Nanobody variants against the putative mRNA interferase YoeB of Ferruginivarius sediminum

Target sequence: MRRVEFSSVARRQLARVAKKRPELLSAVFESVADLRLDPFGGLNKPEPLRGSYQGYWSIRLNKKDRLVYTVADDSILVYSVEGHYNDH

Starting nanobody, numbered sequentially like the target: QVQLQESGGGLVQAGGSLRLSCAASGNIFEDNPMGWYRQAPGKEREFVASIIGEHTTFYADSVKGRFTISRDNAKNTVYLQMNSLKPEDTAVYYCAVNLGPNPREEEAFQYWGQGTQVTVSS

Here is the predicted structure of the unmutated complex.
């Protein structure tokens, strides 16, 4: 299983989410557990991103929030956990 | 503005080791990918390795197990430890930084060093 790393952006978001949005925090950790099992498929239906985010993937956490990540050799980097990306 | 300065290149016998360094100046965050590309004579520049933060690493297949990229965010410096060097590793090695998120696509990296020559003799 790959390690999960959080970007500095994601870590700041998680600190805020833990205080103000505990339901989103739960969704983040459930999604991360699923990604460790299958980072490219599974029930989360990850979508590959394009443009400046090429090489990254997105899964839906709720109507407004996405988990954005990339898969390295030995790890998954969670880039952001809050908000919605623009597909540029 | 970002400026990059490579060091550590040179001549080494096959089987030997070298350690490249790339010092960056300017506003670079740990989430910005930093990495190494190389260009051998008569060939296109190719990806070698990159790192996001201090732990998220990407390698070209041709260097996996032999090269290790590392990063010291406090010094704004990335390193490439090259072990078990082969003559086909001979190239100019370029340090690069992407101020966006892409860890691997050459076109995404906006800032480049001048390059350092690595020559591996048989």
């Amino acid at each position: 299983m790959r390690r999960v790393e959080f970007s500095s952006v994601a870590r700041r978001q998680l600190a805020r989410v833990a205080k103000k949005r505990p339901e989103l925090l739960s969704a983040v950790f459930e999604s991360v557990a699923d990604l460790r099992l299958d980072p490219f498929g599974g029930l989360n239906k990850p979508e590959p991103l394009r443009g400046s985010y090429q090489g990254y993937w997105s899964i839906r956490l709720n109507k407004k929030d996405r988990l954005v990540y990339t898969v390295a050799d030995d790890s998954i980097l969670v880039y952001s956990v809050e908000g919605h990306y623009n597909d540029h | 503005q970002v400026q990059l300065q490579e060091s550590g290149g040179g001549l080494v016998q096959a089987g030997g080791s070298l350690r490249l360094s790339c010092a960056a100046s300017g506003n670079i965050f740990e989430d910005n990918p930093m990495g190494w590309y190389r260009q051998a004579p008569g060939k296109e520049r190719e990806f070698v390795a990159s790192i996001i933060g201090e732990h998220t690493t990407f390698y070209a297949d041709s260097v996996k197990g032999r090269f290790t990229i590392s990063r010291d965010n406090a010094k704004n410096t990335v390193y490439l430890q090259m072990n078990s060097l082969k003559p086909e590793d001979t190239a100019v090695y370029y340090c690069a930084v992407n101020l966006g998120p892409n860890p691997r696509e050459e076109e995404a990296f906006q800032y480049w060093g001048q390059g350092t020559q690595v020559t591996v003799s048989s």

All structures and effects on binding described here were computed, not measured.

1. Thr56→Asn altered a CDR2 residue that lay against target Leu77. The variant ranked worse, and the parent was kept. Asn56 still met Leu77 and added a hydrogen bond to target Ser75, but in CDR1, Glu30 lost its packing against target Ser8 and Asp31 its bond to the target Val9 backbone. The new bond may have come at the cost of a shifted fit.

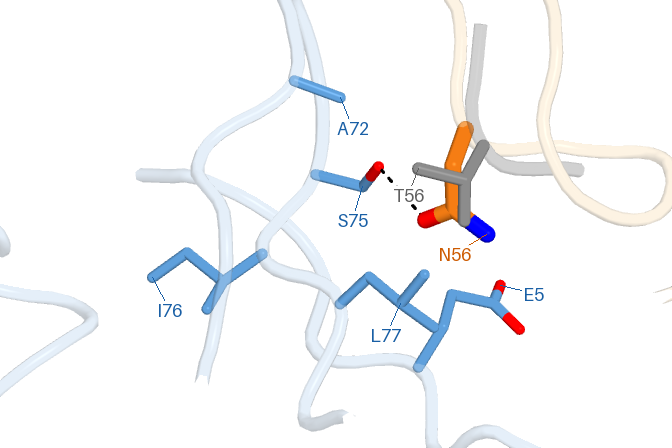
Thr56→Asn near target Ser75 and Leu77, with the old side chain gray, the new one orange and target residues blue. Throughout, dashed lines are the polar contacts of just the one model drawn; the text follows the consensus of the predictions, so the two can differ.

2. Glu30→Tyr replaced a CDR1 residue that rested on target Ser8 and formed a salt bridge with Arg11. Predicted affinity was essentially unchanged, so the parent stayed. Tyr30 hydrogen-bonded to target Glu5 instead. Binder Thr56 and Phe58 gained contacts with target Ser75 and Val71, respectively, while Asp31 lost its bond to the Val9 backbone. These exchanges apparently balanced out.

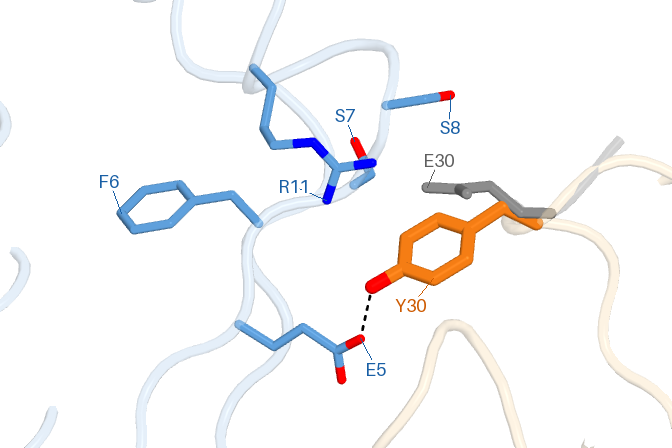
Glu30→Tyr beside target Glu5, Ser8 and Arg11.

3. Ala108→Ser added a hydroxyl to a CDR3 residue with no consistent target contact. Predicted binding was much weaker, and the mutation was dropped. No reliable complex could be modelled. The contacts do not explain this, although a polar group might have disturbed the loop.

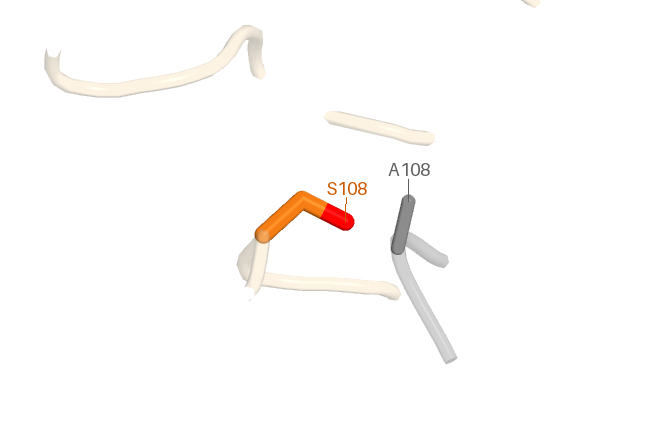
Ala108→Ser superimposed on the parent's pose, with no target residue close enough to draw.

4. Pro101→Gly removed a CDR3 ring that nestled among target Ser52, Tyr53, Tyr56 and Tyr79, while its backbone hydrogen-bonded to Tyr56. A large predicted loss followed, and proline was retained. The variant's placement on the target was uncertain. Proline stacks well against aromatic rings and stiffens a loop, and glycine probably forfeited both benefits.

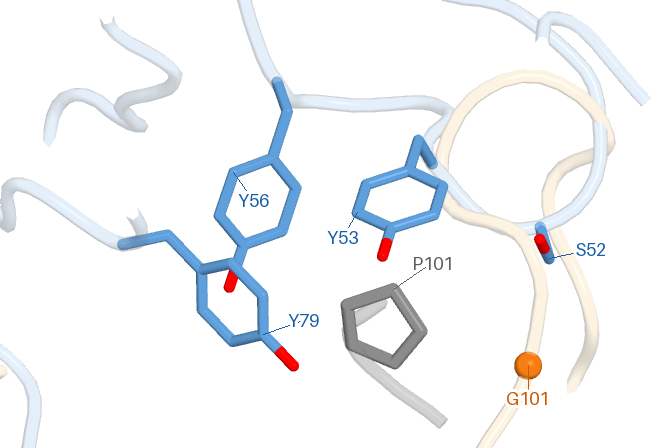
Pro101→Gly superimposed on the parent's pose, among target Ser52, Tyr53, Tyr56 and Tyr79.

5. Ala108→Phe put an aromatic ring in place of the CDR3 alanine that made no lasting contact. Predicted affinity rose, and this variant became the parent. Phe108 lay against target Gly51 and Ser52, apparently covering loop surface beyond alanine's reach. Together with the serine result, this suggested a preference for a large nonpolar group.

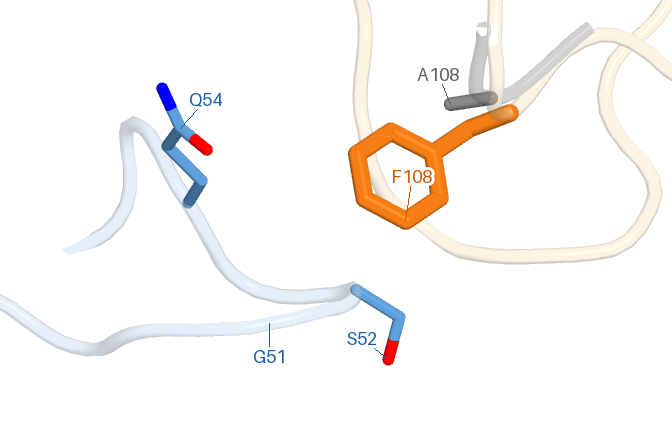
Ala108→Phe beside target Gly51, Ser52 and Gln54.

6. His55→Ser/Glu105→Asn changed two loops. In CDR2, His55 touched target Glu5 and bonded to it through its own backbone; in CDR3, Glu105 only grazed target Gln54. The pair ranked better and was carried forward. Ser55 hydrogen-bonded to target Arg3 and Glu5 through both backbone and side chain, and Asn105 bonded to Gln54. A small hydroxyl side chain plausibly fitted the charged strand more closely, and one amide can pair with another, but neither mutation's share was isolated.

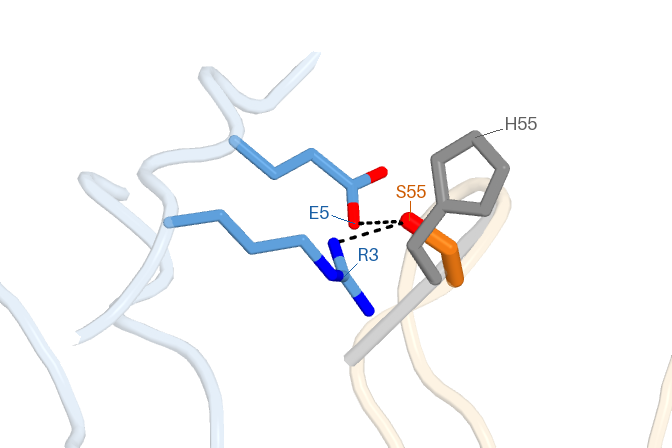
His55→Ser beside target Arg3 and Glu5.

7. Asp31→Glu/Asn105→Tyr enlarged two polar residues. Asp31 sat against target Ser7 and Ser8, hydrogen-bonding to the Ser8 side chain and the backbone of Ser8 and Val9, while Asn105 bonded to target Gln54. Predicted affinity fell sharply, leaving the parent in place. No dependable binding mode emerged. The longer glutamate may have overshot its partners, though tyrosine could also have been responsible.

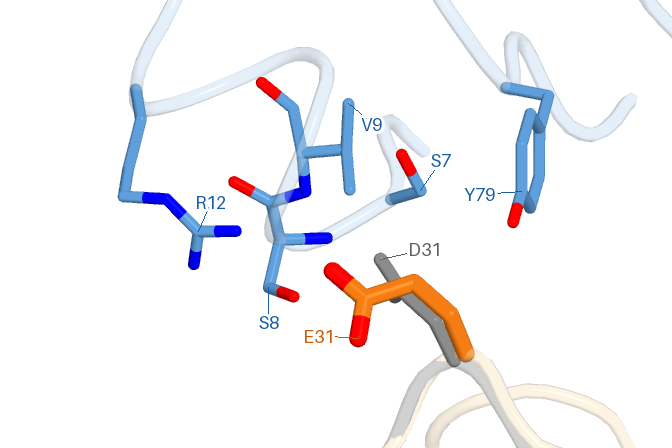
Asp31→Glu superimposed on the parent's pose, near target Ser7, Ser8 and Val9.

8. Glu30→Thr/Pro101→Gly replaced both the salt-bridge partner of target Arg11 and the proline seated among the target's tyrosines. This variant ranked far worse and was set aside. Thr30 made no persistent contact, Gly101 had only a backbone bond to the target Ser52 backbone, and binder Asn105 lost its bond to Gln54. Given variant 4, losing proline was probably enough, and threonine's effect remained unknown.

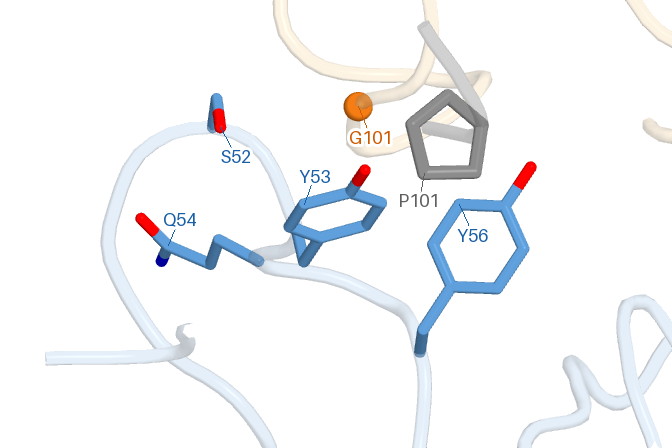
Pro101→Gly near target Ser52, Tyr53 and Tyr56, with the parent superimposed on the variant's pose.

9. Asp31→Asn neutralized the CDR1 side chain that engaged target Ser8 and the Ser8 and Val9 backbone. Predicted binding weakened greatly, so aspartate stayed. The complex could not be modelled with confidence. Asparagine is nearly the same size, which pointed to charge and hydrogen bonding: a carboxylate is well suited to the exposed backbone NH groups at the start of a helix.

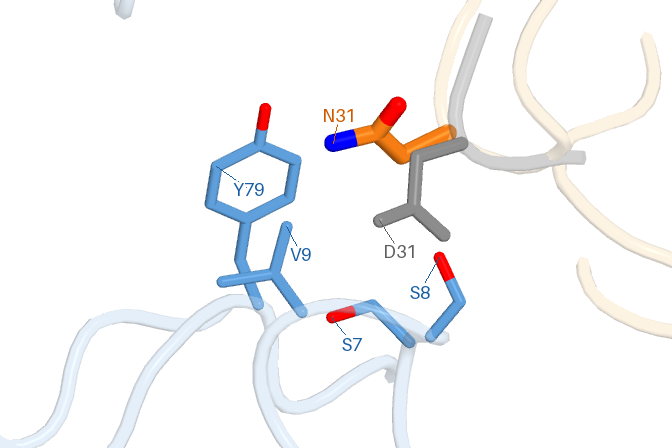
Asp31→Asn superimposed on the parent's pose, near target Ser7, Ser8 and Val9.

10. Glu54→Asp shortened a CDR2 residue whose backbone hydrogen-bonded to target Glu5. The result was a large predicted loss, and the parent was unchanged. Asp54 had no stable contact, binder Ser55 and Thr56 lost their backbone bonds to Glu5, and Ser55 lost a bond to target Arg3. New backbone bonds from binder Thr57 and Tyr59 to target Asp73 did not compensate. The shorter side chain seemingly changed how the loop sat.

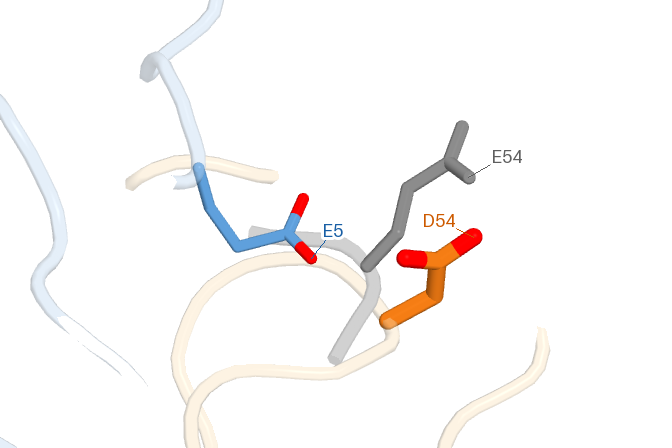
Glu54→Asp beside target Glu5.

11. Phe58→Tyr/Pro103→Arg altered a CDR2 ring resting on target Ala72 and a CDR3 proline that brushed target Tyr56. Predicted affinity was much lower, and neither mutation was kept. The model gave no trustworthy arrangement of the chains. Either the hydroxyl or the long, charged arginine might have suited a nonpolar contact poorly.

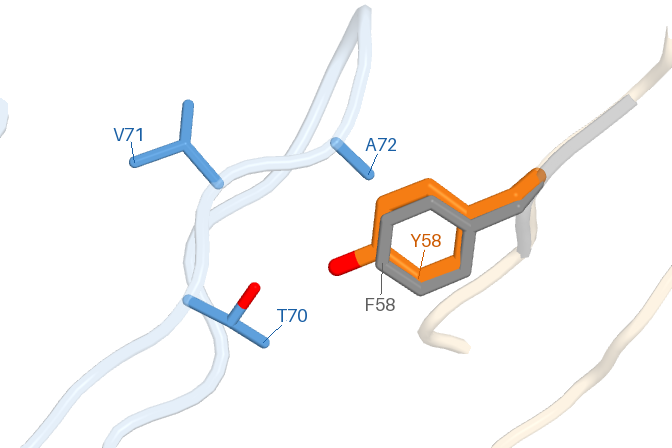
Phe58→Tyr superimposed on the parent's pose, beside target Thr70, Val71 and Ala72.

12. Ile52→Asp/Asn105→Tyr replaced a CDR2 residue in contact with target Leu77 and Tyr79, along with the partner of target Gln54. The variant ranked far below the parent, which was retained. Its position on the target was unresolved. Burying a charge against leucine and tyrosine was probably costly, but Tyr105, also present in variant 7, could not be excluded as the cause.

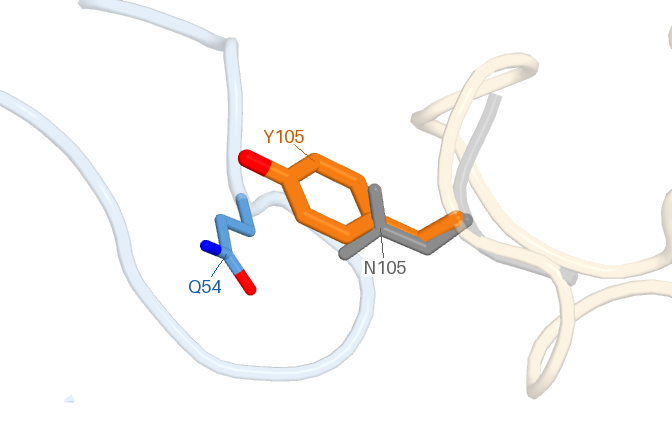
Asn105→Tyr superimposed on the parent's pose, beside target Gln54.

13. Pro103→Val changed only the CDR3 proline that skimmed target Tyr56. This brought a predicted gain and gave a new parent. Val103 settled against Tyr56, and neighboring Asn102 gained hydrogen bonds to the target Ser52 backbone through both its backbone and side chain. Valine probably offered a better nonpolar fit while freeing the loop from proline's constraint.

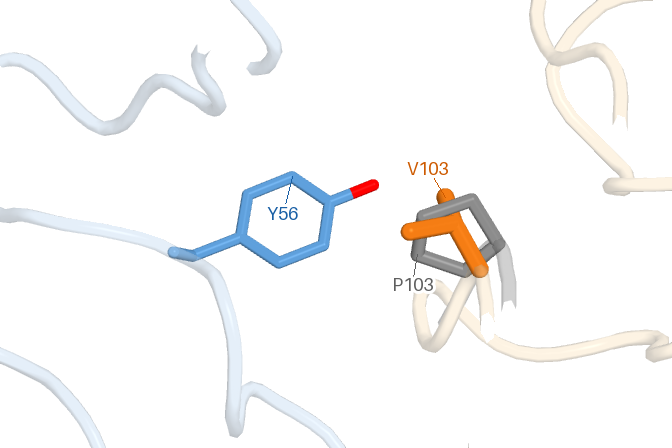
Pro103→Val beside target Tyr56.

14. Thr57→Trp/Asn105→His introduced rings at a CDR2 residue in marginal contact with target Ala72 and at the partner of target Gln54. Predicted affinity dropped steeply, and the variant was discarded. Trp57 leaned on target Arg3, and His105 both touched and bonded to Gln54. However, binder Ile52 lost contact with Tyr79, Glu54 its bond to Glu5, and Ser55 a bond to Arg3. These losses all lay in CDR2, suggesting, without isolating it, that tryptophan displaced the loop.

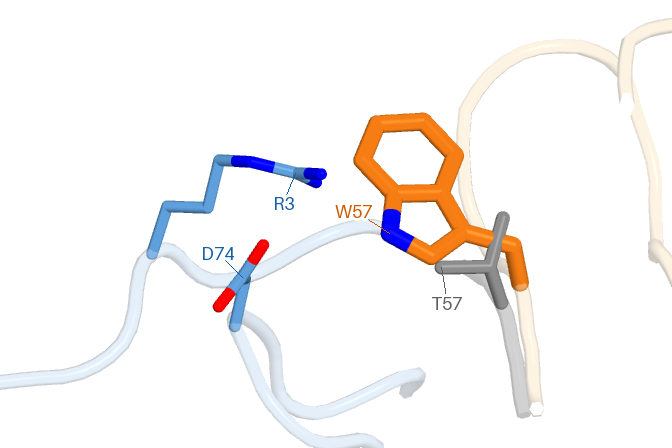
Thr57→Trp near target Arg3 and Asp74.

15. Thr56→Gly/Asn105→Pro removed two polar side chains. In this parent, Thr56 bonded to target Glu5 through backbone and side chain and lay against Leu77, while Asn105 bonded to target Gln54. Predicted binding was far weaker, so both residues stayed. No convincing complex was found. Lost hydrogen bonds or altered backbone flexibility in either loop could have accounted for this.

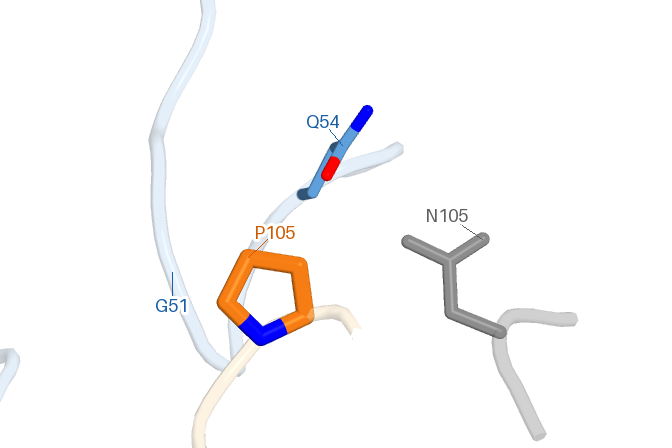
Asn105→Pro superimposed on the parent's pose, near target Gly51 and Gln54.

16. Phe58→Leu/Val103→Ile exchanged nonpolar residues. Phe58 now spanned target Thr70, Val71 and Ala72, and Val103 rested on target Tyr56. The pair ranked much worse and was not adopted. The binding mode was again uncertain. Shape probably mattered beyond hydrophobicity, since leucine lacks the flat ring and isoleucine adds bulk, but their effects were not separated.

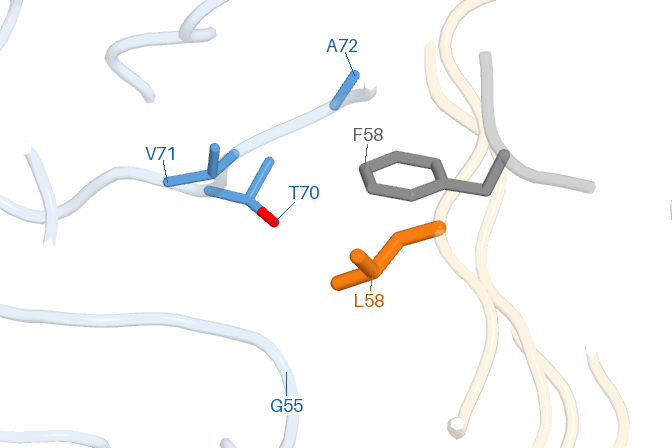
Phe58→Leu superimposed on the parent's pose, beside target Thr70, Val71 and Ala72.

The best design was variant 13, carrying His55→Ser/Pro103→Val/Glu105→Asn/Ala108→Phe. It ranked far better than the starting nanobody, and its interface was modelled with confidence.

Final sequence: QVQLQESGGGLVQAGGSLRLSCAASGNIFEDNPMGWYRQAPGKEREFVASIIGESTTFYADSVKGRFTISRDNAKNTVYLQMNSLKPEDTAVYYCAVNLGPNVRNEEFFQYWGQGTQVTVSS

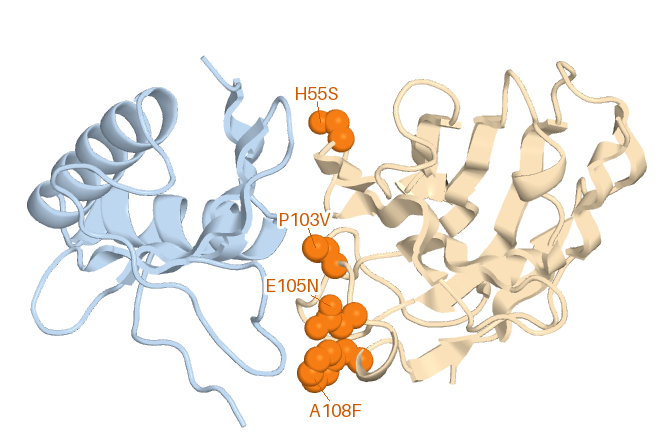
The final complex, with the target pale blue, the binder pale orange and side chains that differ from the start shown as orange spheres.

Against this target, the predictions favor a short carboxylate at binder position 31 to meet the helix backbone at Ser8 and Val9. The salt bridge from binder Glu30 to Arg11 appears more negotiable. Along the target's strands, they favor Glu54 with the small hydroxyl residues Ser55 and Thr56 facing Arg3 and Glu5, and nonpolar Ile52 and Phe58 covering Leu77, Tyr79 and Thr70 to Ala72. Framework Lys64 adds a salt bridge to target Asp73.

In CDR3, the predictions favor proline at 101 among the target's tyrosines, valine at 103 against Tyr56, and phenylalanine at 108 over Gly51 and Ser52. The amides of Asn102 and Asn105 supply hydrogen bonds to the same target loop.

They argue against neutralizing Asp31, shortening Glu54, and placing asparagine at 56, glycine at 101 or serine at 108. Charge at 52 or 103, bulk at 57, and replacement of Phe58 or Asn105 also look risky, although these were seen only in paired mutations.